# Fitting a minibinder to the charged face of RecX

How does a small protein grip a surface crowded with arginine and lysine? These long, flexible side chains are comfortable in water, so a binder must repay the cost of displacing that water. This is the problem posed by a largely helical site on the regulatory protein RecX from Cellvibrionales.

Target sequence: MLEAPADATPAKARNYAMGLLTGRDYSRAELATKLNKRFDNHSAIDEVLQRLADEGLQSDERFAEAFVRSRILRGHGLTRIRQDIRQKGIADELVGQTLDAADVDWMDLAREVAQRKFGQRQAADQRETAKRMRFLQYRGFNYDQIKYALQGCSDDPVNDLGFID

Starting binder, a helical design of 65 residues: STERRIRELLREARRAIDEEDLGAYDDLIDELEALPHDSDTEYAIMKVAEAGHEKRRAVRRRRRR

Co-folded model of the target and the binder:
Amino acid sequence: MLEAPADATPAKARNYAMGLLTGRDYSRAELATKLNKRFDNHSAIDEVLQRLADEGLQSDERFAEAFVRSRILRGHGLTRIRQDIRQKGIADELVGQTLDAADVDWMDLAREVAQRKFGQRQAADQRETAKRMRFLQYRGFNYDQIKYALQGCSDDPVNDLGFID
Amino acid sequence: STERRIRELLREARRAIDEEDLGAYDDLIDELEALPHDSDTEYAIMKVAEAGHEKRRAVRRRRRR
């Protein structure tokens, strides 16, 4: 197999990645996308990424922790966080470990989010109740969390709502 | 443009935090969340959310729950 003389692509890819990592943490998949785009899917990119991870300069664990923490602060529930972080290439096991370590009371979070958005005012009718439930569903909360968050709603809205199991 | 709107919303969210207008801050974050954005925008939102969280804690300590 003939190697290209003076192939500097691995060193250039490492330098580019180091520049990116100086600014913030990246998931390995996100960093791989940037490197492969810049260096035309060069075969050395995987080894560059592995070495950066081995050296602790790139860390999926740090990325996931920051991502999950940010999404909790923004009032997102489990379903949405898992969907969005999966798009960043984080393995489901690491997502689970990160969420467990955050030790979040998802029932209380959903209620806090509802109170910030809707206040203490009871929904005027069933249409408003359904709108409130759809908002919390969009934020990623499950049905039990949504019911808890909207405490005081009618017990009958269940059959008219588009809640996803 | 969407990029210009995102920059405006980030600026307004930081101002809402500084003014302790957390209702406006929450609405601005909701609007940001609804727009398509790249990973660098996601990071900018993360930084603003950290600031918003710290401000909400400070306000809660002053007012008692």

All structures and binding changes described here are computed predictions, not laboratory measurements. Each candidate is made from, and compared with, the best design so far, called the incumbent. All mutations are in the binder.

## Asparagine in place of Asp30, glutamine in place of Glu42

Q: Is binding lost with Asn30 and Gln42?

A: Yes, predicted binding declines sharply. In the starting binder, Asp30 on helix 2 forms salt bridges with target Lys117 and Arg139, while Glu42 on helix 3 pairs with target Arg71 and Arg74 and rests against Phe67. The amides keep the shapes but remove the charges, and no reliable complex emerges. Charge probably matters at one or both positions.

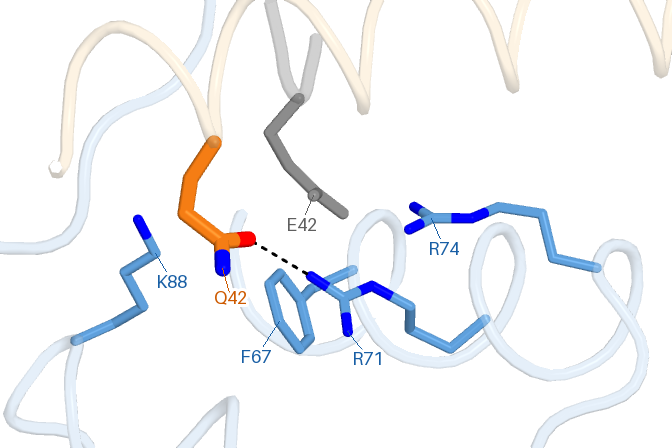
Glutamine in place of Glu42 near target Phe67, Arg71, Arg74 and Lys88, with the old side chain gray, the new one orange and target residues blue. Dashes in these pictures mark polar contacts in a single prediction; the discussion ignores those that don't recur across predictions.

## Aspartate in place of Glu33, asparagine in place of Met46

Q: How do Asp33 and Asn46 change affinity for the target?

A: They probably raise it. Glu33 on helix 2 pairs with target Arg74 and Arg80. The shorter aspartate keeps the Arg74 bridge, nestles against target His76 with a hydrogen bond, and meets Arg80 through a backbone hydrogen bond. On helix 3, Met46 lies against target Ala66 and Ser70, whereas asparagine hydrogen-bonds to that serine. Binder Ile29 also gains contact with target Arg74. Either mutation could be responsible, and both pass into the new incumbent.

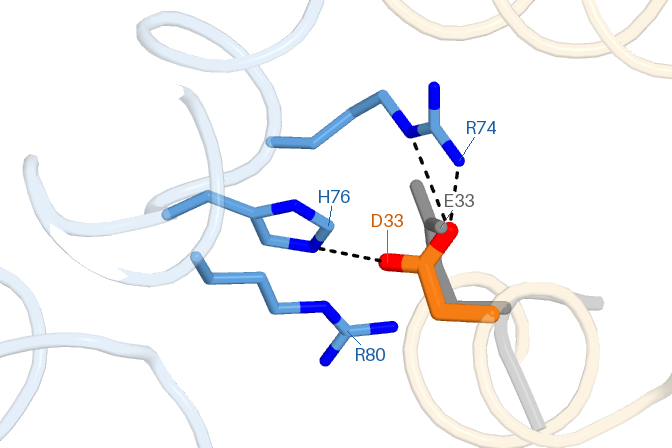
Aspartate in place of Glu33, with target Arg74, His76 and Arg80.

## Arginine in place of Glu42

Q: What does Arg42 do to binding?

A: It greatly weakens predicted binding. A positive side chain replaces the acid that pairs with target Arg71 and Arg74, and the binder can no longer be placed with confidence. Lost attraction and added repulsion are the likely causes.

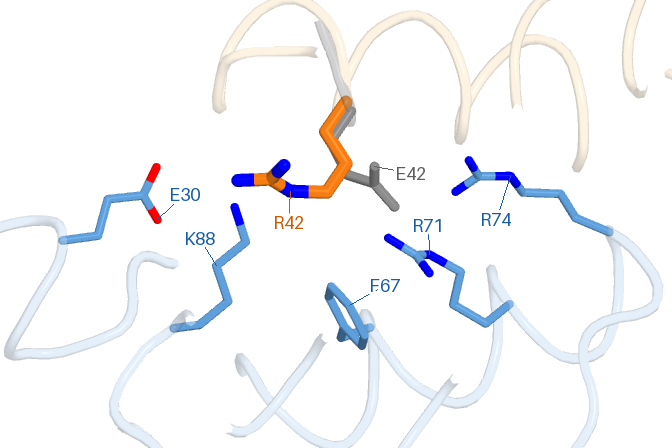
Arginine in place of Glu42, laid onto the incumbent's pose, with target Phe67, Arg71 and Arg74.

## Glycine in place of Ser39

Q: Is binding lost with Gly39?

A: No, a gain is predicted, and glycine joins the incumbent. Ser39, at the start of helix 3, hydrogen-bonds to target Glu30 and Lys88, while glycine only grazes target Arg24 and Glu30. Binder Asp40 also ends up near the like-charged target Glu30. These contacts do not explain the improvement.

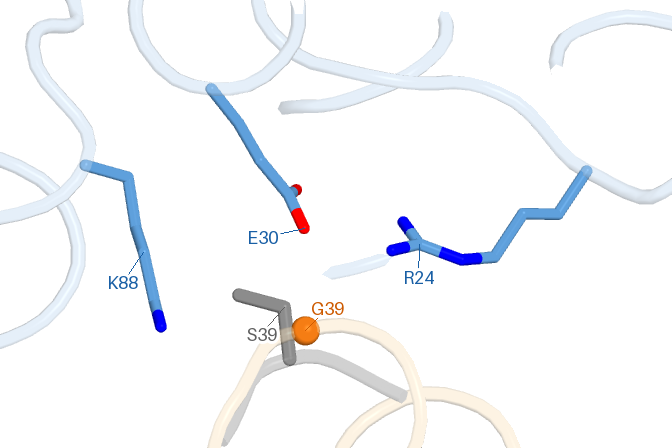
Glycine in place of Ser39, with target Arg24, Glu30 and Lys88.

## Valine in place of His53, tyrosine in place of Arg60

Q: How do Val53 and Tyr60 change affinity?

A: They probably lower it. Both sit on helix 3. Valine keeps histidine's contact with target Leu73, but tyrosine gives up arginine's salt bridge to target Glu112. The cost could come from that loss or from valine, whose branched shape suits helices poorly.

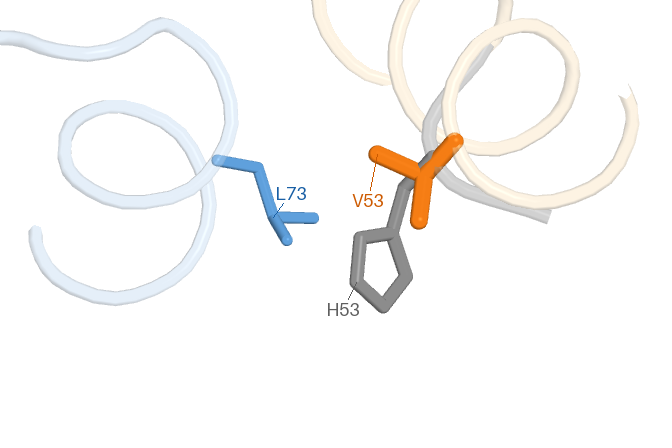
Valine in place of His53, beside target Leu73.

## Glutamine in place of Arg63

Q: What does Gln63 do to binding?

A: Nothing notable; predicted binding holds steady. Neither side chain makes lasting contact with the target from the end of helix 3. Binder Asp40 moves away from target Glu30 without evident benefit, and the incumbent keeps Arg63.

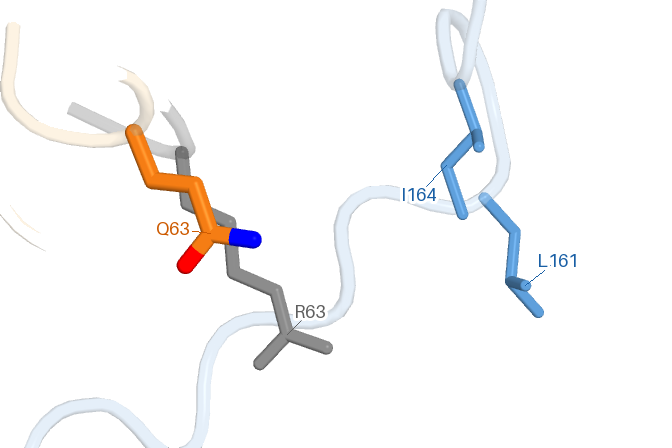
Glutamine in place of Arg63, with target Leu161 and Ile164.

## Glutamate in place of Ala49

Q: Is binding lost with Glu49?

A: Yes, modelled binding falls steeply. Ala49 on helix 3 sits against target Arg74, and glutamate adds a salt bridge there. However, binder Asp33 trades its packing against target His76 and its backbone hydrogen bond with Arg80 for a salt bridge to Arg80, and binder Asp27 loses a bridge to target Lys117. The larger side chain seems to disturb the surrounding fit.

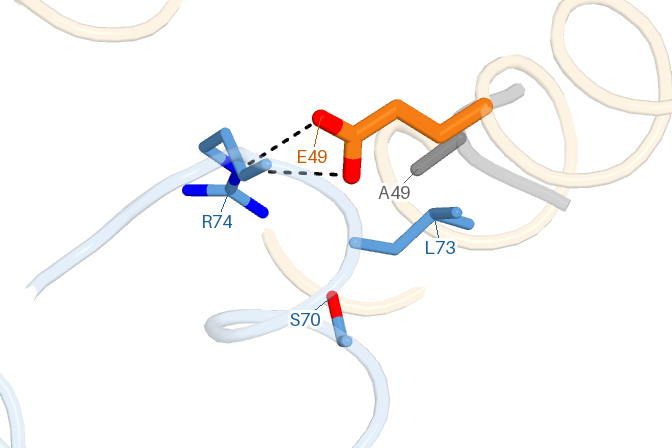
Glutamate in place of Ala49, with target Ser70, Leu73 and Arg74.

## Alanine in place of Asp18

Q: How does Ala18 change affinity?

A: It probably leaves it unchanged. This position lies on helix 1, away from the interface, where neither side chain engages the target. The mutation is not kept.

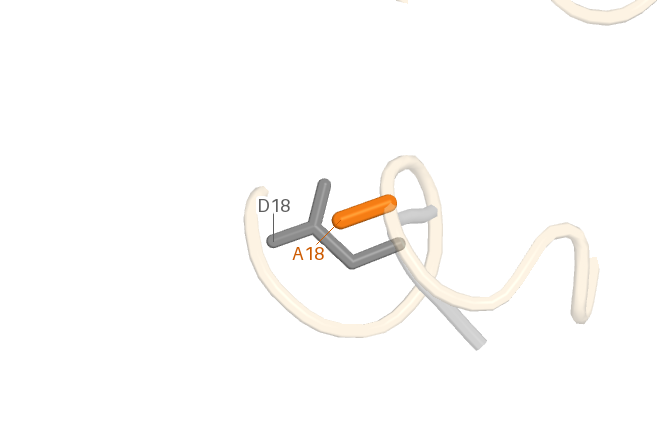
Alanine in place of Asp18, with no target residue near enough to draw.

## Alanine in place of Gly39, arginine in place of Glu50

Q: What do Ala39 and Arg50 do to binding?

A: They weaken it greatly in the prediction. Alanine settles against target Glu30, which glycine only brushes. Glu50 on helix 3 pairs with target Arg69 and leans on Leu73, whereas arginine puts a like charge beside Arg69. The charge reversal is a plausible cause, though it is not tested alone.

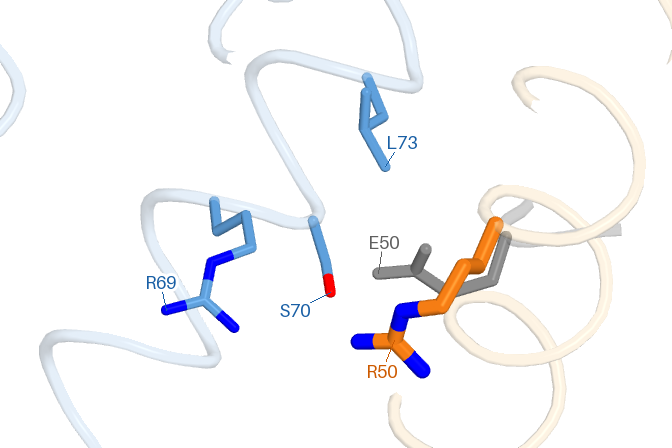
Arginine in place of Glu50, with target Arg69, Ser70 and Leu73.

## Alanine in place of Arg56, leucine in place of Arg63

Q: Is binding lost with Ala56 and Leu63?

A: Yes, computed binding declines. Arg56 on helix 3 lies against target Arg116 despite their like charges, as the flat ends of arginines can. Alanine loses this contact, although binder Asp26 gains a bridge to Arg116. Position 63 still has no lasting partner, which points to position 56 without proving it.

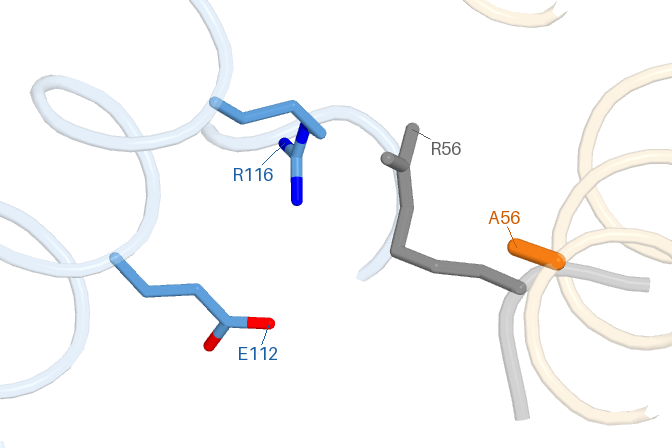
Alanine in place of Arg56, with target Glu112 and Arg116.

## Glutamate in place of Asp30, leucine in place of Ile45

Q: How do binder Glu30 and Leu45 change affinity?

A: They probably raise it, and both enter the incumbent. The longer acid keeps the bridge to target Lys117 but drops Arg139, and binder Asp27 loses its own bridge to Lys117. On helix 3, leucine rests against target Arg74 as isoleucine does. The contacts offer no clear explanation, though both new residues generally favor helices more than those they replace.

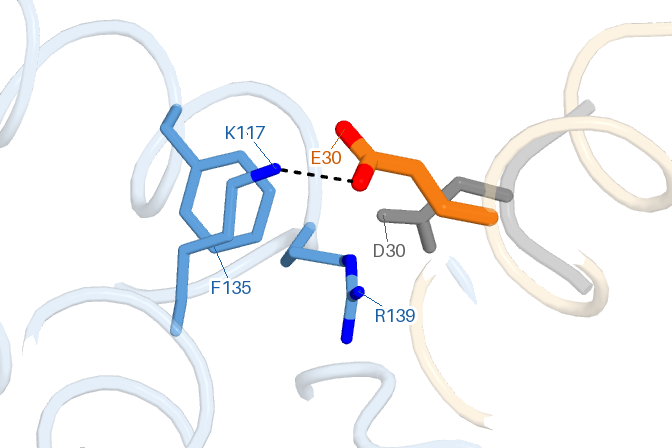
Glutamate in place of Asp30, with target Lys117, Phe135 and Arg139.

## Glutamine in place of Glu50, isoleucine in place of Arg60

Q: What do Gln50 and Ile60 do to binding?

A: They weaken predicted binding. Glu50 pairs with target Arg69 and lies along both it and Leu73, while neutral glutamine only skims them. Isoleucine forfeits the bridge to target Glu112. Each mutation removes a charge pair, so either could contribute.

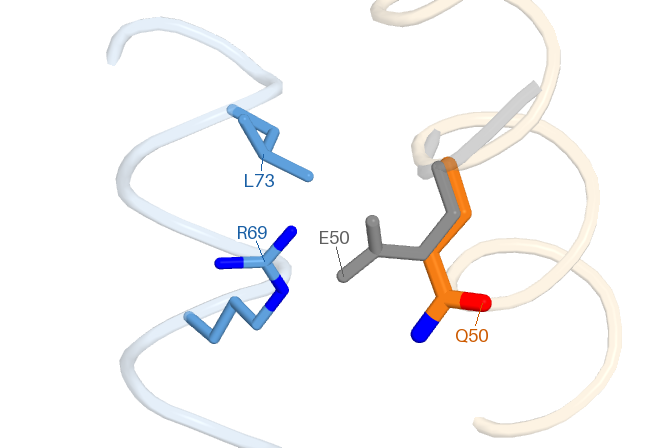
Glutamine in place of Glu50, with target Arg69 and Leu73.

## Alanine in place of Glu42

Q: Is binding lost with Ala42?

A: Yes, a large decline is predicted. Alanine loses glutamate's contacts with target Phe67, Arg71 and Arg74, and binder Glu50 no longer lies snugly against target Arg69 and Leu73. Since alanine adds no repulsion, the glutamate itself appears to anchor this stretch of helix.

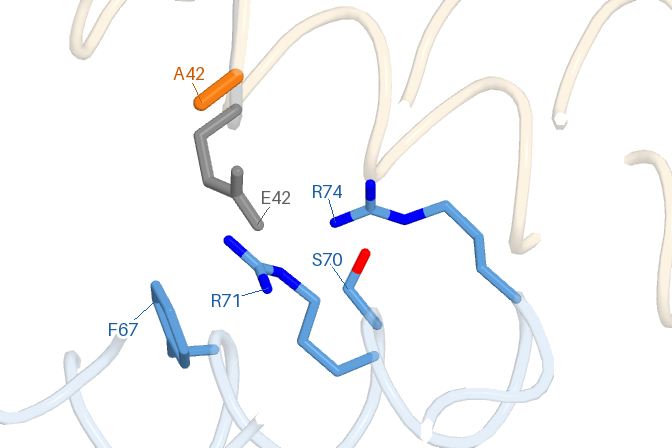
Alanine in place of Glu42, with target Phe67, Ser70, Arg71 and Arg74.

## Glutamate in place of Ile29, threonine in place of Asp33

Q: How do Glu29 and Thr33 change affinity?

A: They probably lower it a great deal. Position 29 on helix 2 still touches target Arg74. Threonine offers that arginine a hydrogen bond instead of a salt bridge and lets go of target His76 and Arg80. Binder Asn46 gains a hydrogen bond to Arg74, but binder Glu50 loses its packing and Arg60 its bridge. Dismantling the aspartate's network is a plausible cause, though Glu29 may share the blame.

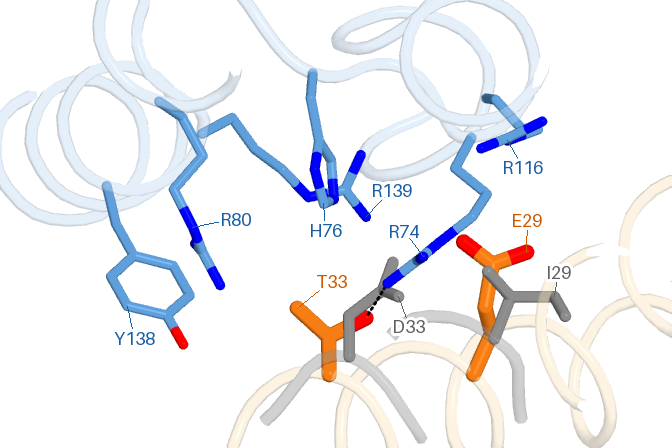
Threonine in place of Asp33 and glutamate in place of Ile29, with target Arg74, His76 and Arg80.

## Methionine in place of Arg60

Q: What does Met60 do to binding?

A: Very little; modelled binding holds steady. The salt bridge to target Glu112 disappears and methionine finds no stable partner, suggesting that this outlying pair contributes little. The incumbent stays.

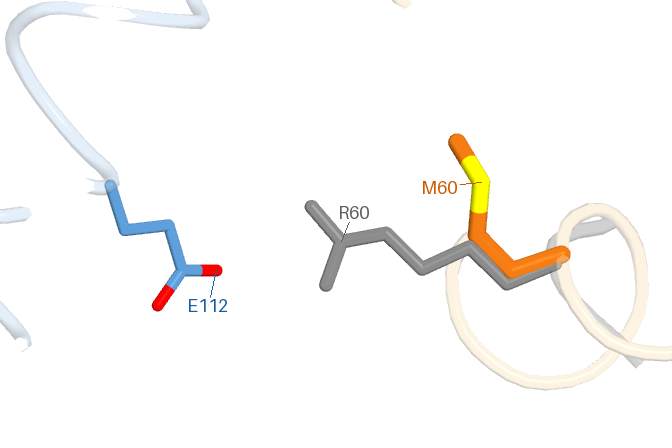
Methionine in place of Arg60, near target Glu112.

## Glutamate in place of Arg56, proline in place of Arg60

Q: Is binding lost with Glu56 and Pro60?

A: Yes, predicted binding drops sharply. Glutamate turns the like-charge contact with target Arg116 into a salt bridge, and binder Asp26 also meets Arg116. Meanwhile the bridge to target Glu112 goes, as does binder Glu50's packing. Proline may distort helix 3, but its effect cannot be separated from glutamate's.

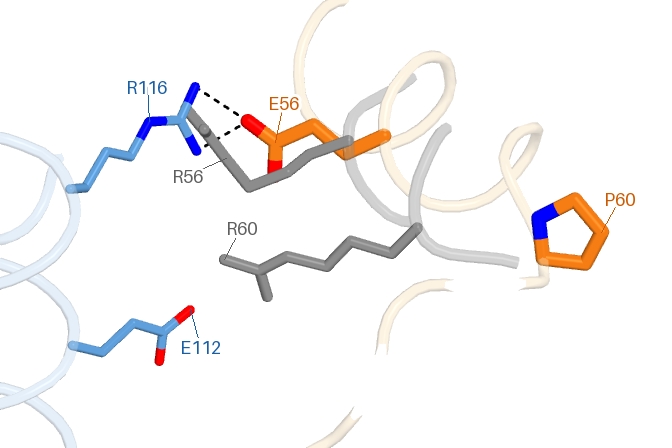
Glutamate in place of Arg56 and proline in place of Arg60, with target Glu112 and Arg116.

## Leucine in place of Asp33, aspartate in place of Ala49

Q: How do Leu33 and Asp49 change affinity?

A: They probably lower it severely. No dependable complex is predicted, so the new contacts are unknown. Leucine's side chain cannot supply aspartate's polar bonds to target Arg74 and His76, and Asp49 brings bulk and charge where alanine fits against target Leu73 and Arg74. Either could spoil the fit.

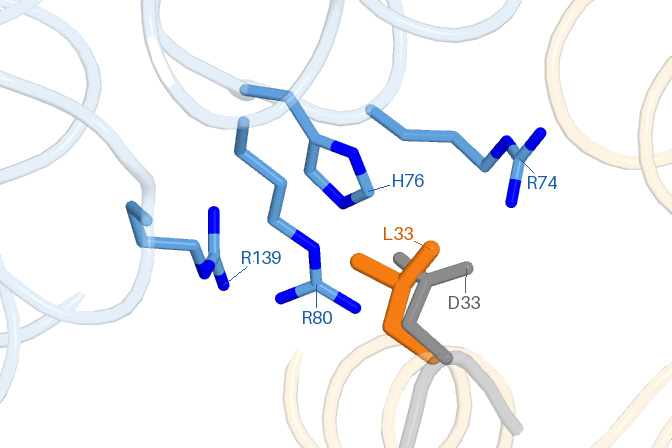
Leucine in place of Asp33, laid onto the incumbent's pose, with target Arg74, His76, Arg80 and Arg139.

## Tyrosine in place of Arg60

Q: What does Tyr60 alone do to binding?

A: Nothing notable is predicted, and the incumbent stays. Tyrosine makes no lasting contact, so the bridge to target Glu112 again looks dispensable. This suggests that Val53 causes the decline seen when the two are combined, although that candidate comes from an earlier incumbent.

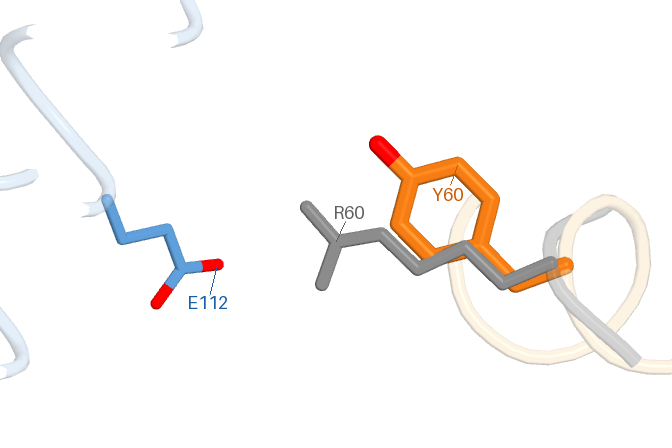
Tyrosine in place of Arg60, near target Glu112.

## Tyrosine in place of Asp27, aspartate in place of Arg56

Q: Is binding lost with Tyr27 and Asp56?

A: Yes, binding is expected to fall steeply. On helix 2, tyrosine loses Asp27's faint contact with target Lys117. Asp56 bridges to target Arg116, and binder Asp40 and Asn46 gain polar bonds to target Lys34 and Arg74, respectively. Yet binder Ile29, Asp33 and Glu50 lose their respective packing against target Arg74, His76 and Arg69. The new bonds apparently fail to repay a looser fit, whichever mutation causes it.

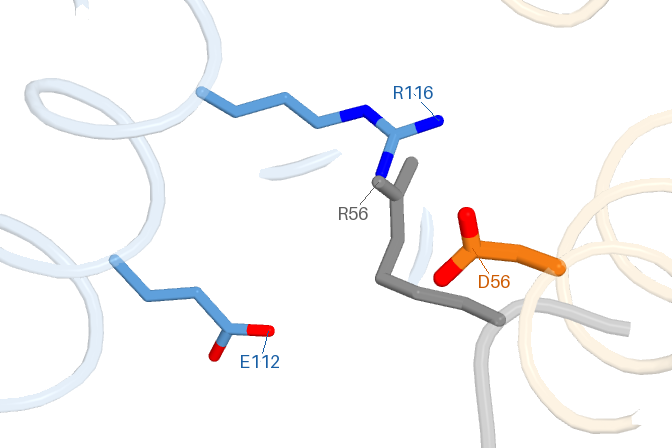
Aspartate in place of Arg56, with target Glu112 and Arg116.

## The final design and what RecX wants

The best design is the candidate that introduces glutamate in place of Asp30 and leucine in place of Ile45, while carrying forward Asp33, Gly39 and Asn46. It is predicted to bind far better than the start, with a confidently modelled interface.

Final sequence: STERRIRELLREARRAIDEEDLGAYDDLIEELDALPHDGDTEYALNKVAEAGHEKRRAVRRRRRR

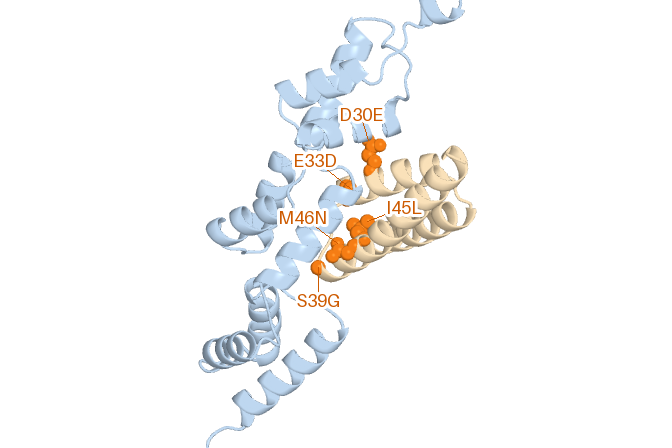
The final complex, with the target pale blue, the binder pale orange and side chains that differ from the start as orange spheres.

The predictions favor precisely placed acids on binder helices 2 and 3. Glu42, facing target Arg71 and Arg74, has the clearest support. Paired mutations also favor Asp33 beside target Arg74, His76 and Arg80, Glu50 beside target Arg69, and binder Glu30 beside target Lys117. Binder Asp40 and Tyr43 meet target Arg24 but are untested.

Around these acids, the predictions favor a close fit: small Ala49 and nonpolar Ile29 and Leu45 against target Arg74, polar Asn46 at target Ser70, and glycine at binder position 39. His53 against target Leu73 and Arg56 against target Arg116 seem worth keeping, though neither is changed alone. Binder positions 18, 60 and 63 tolerate the single mutations tried.

The predictions argue against removing or reversing the central acids, putting an acid at position 49 or, less certainly, 56, and probably placing proline in helix 3. On this surface, they do not reward an extra salt bridge that comes at the expense of the surrounding packing.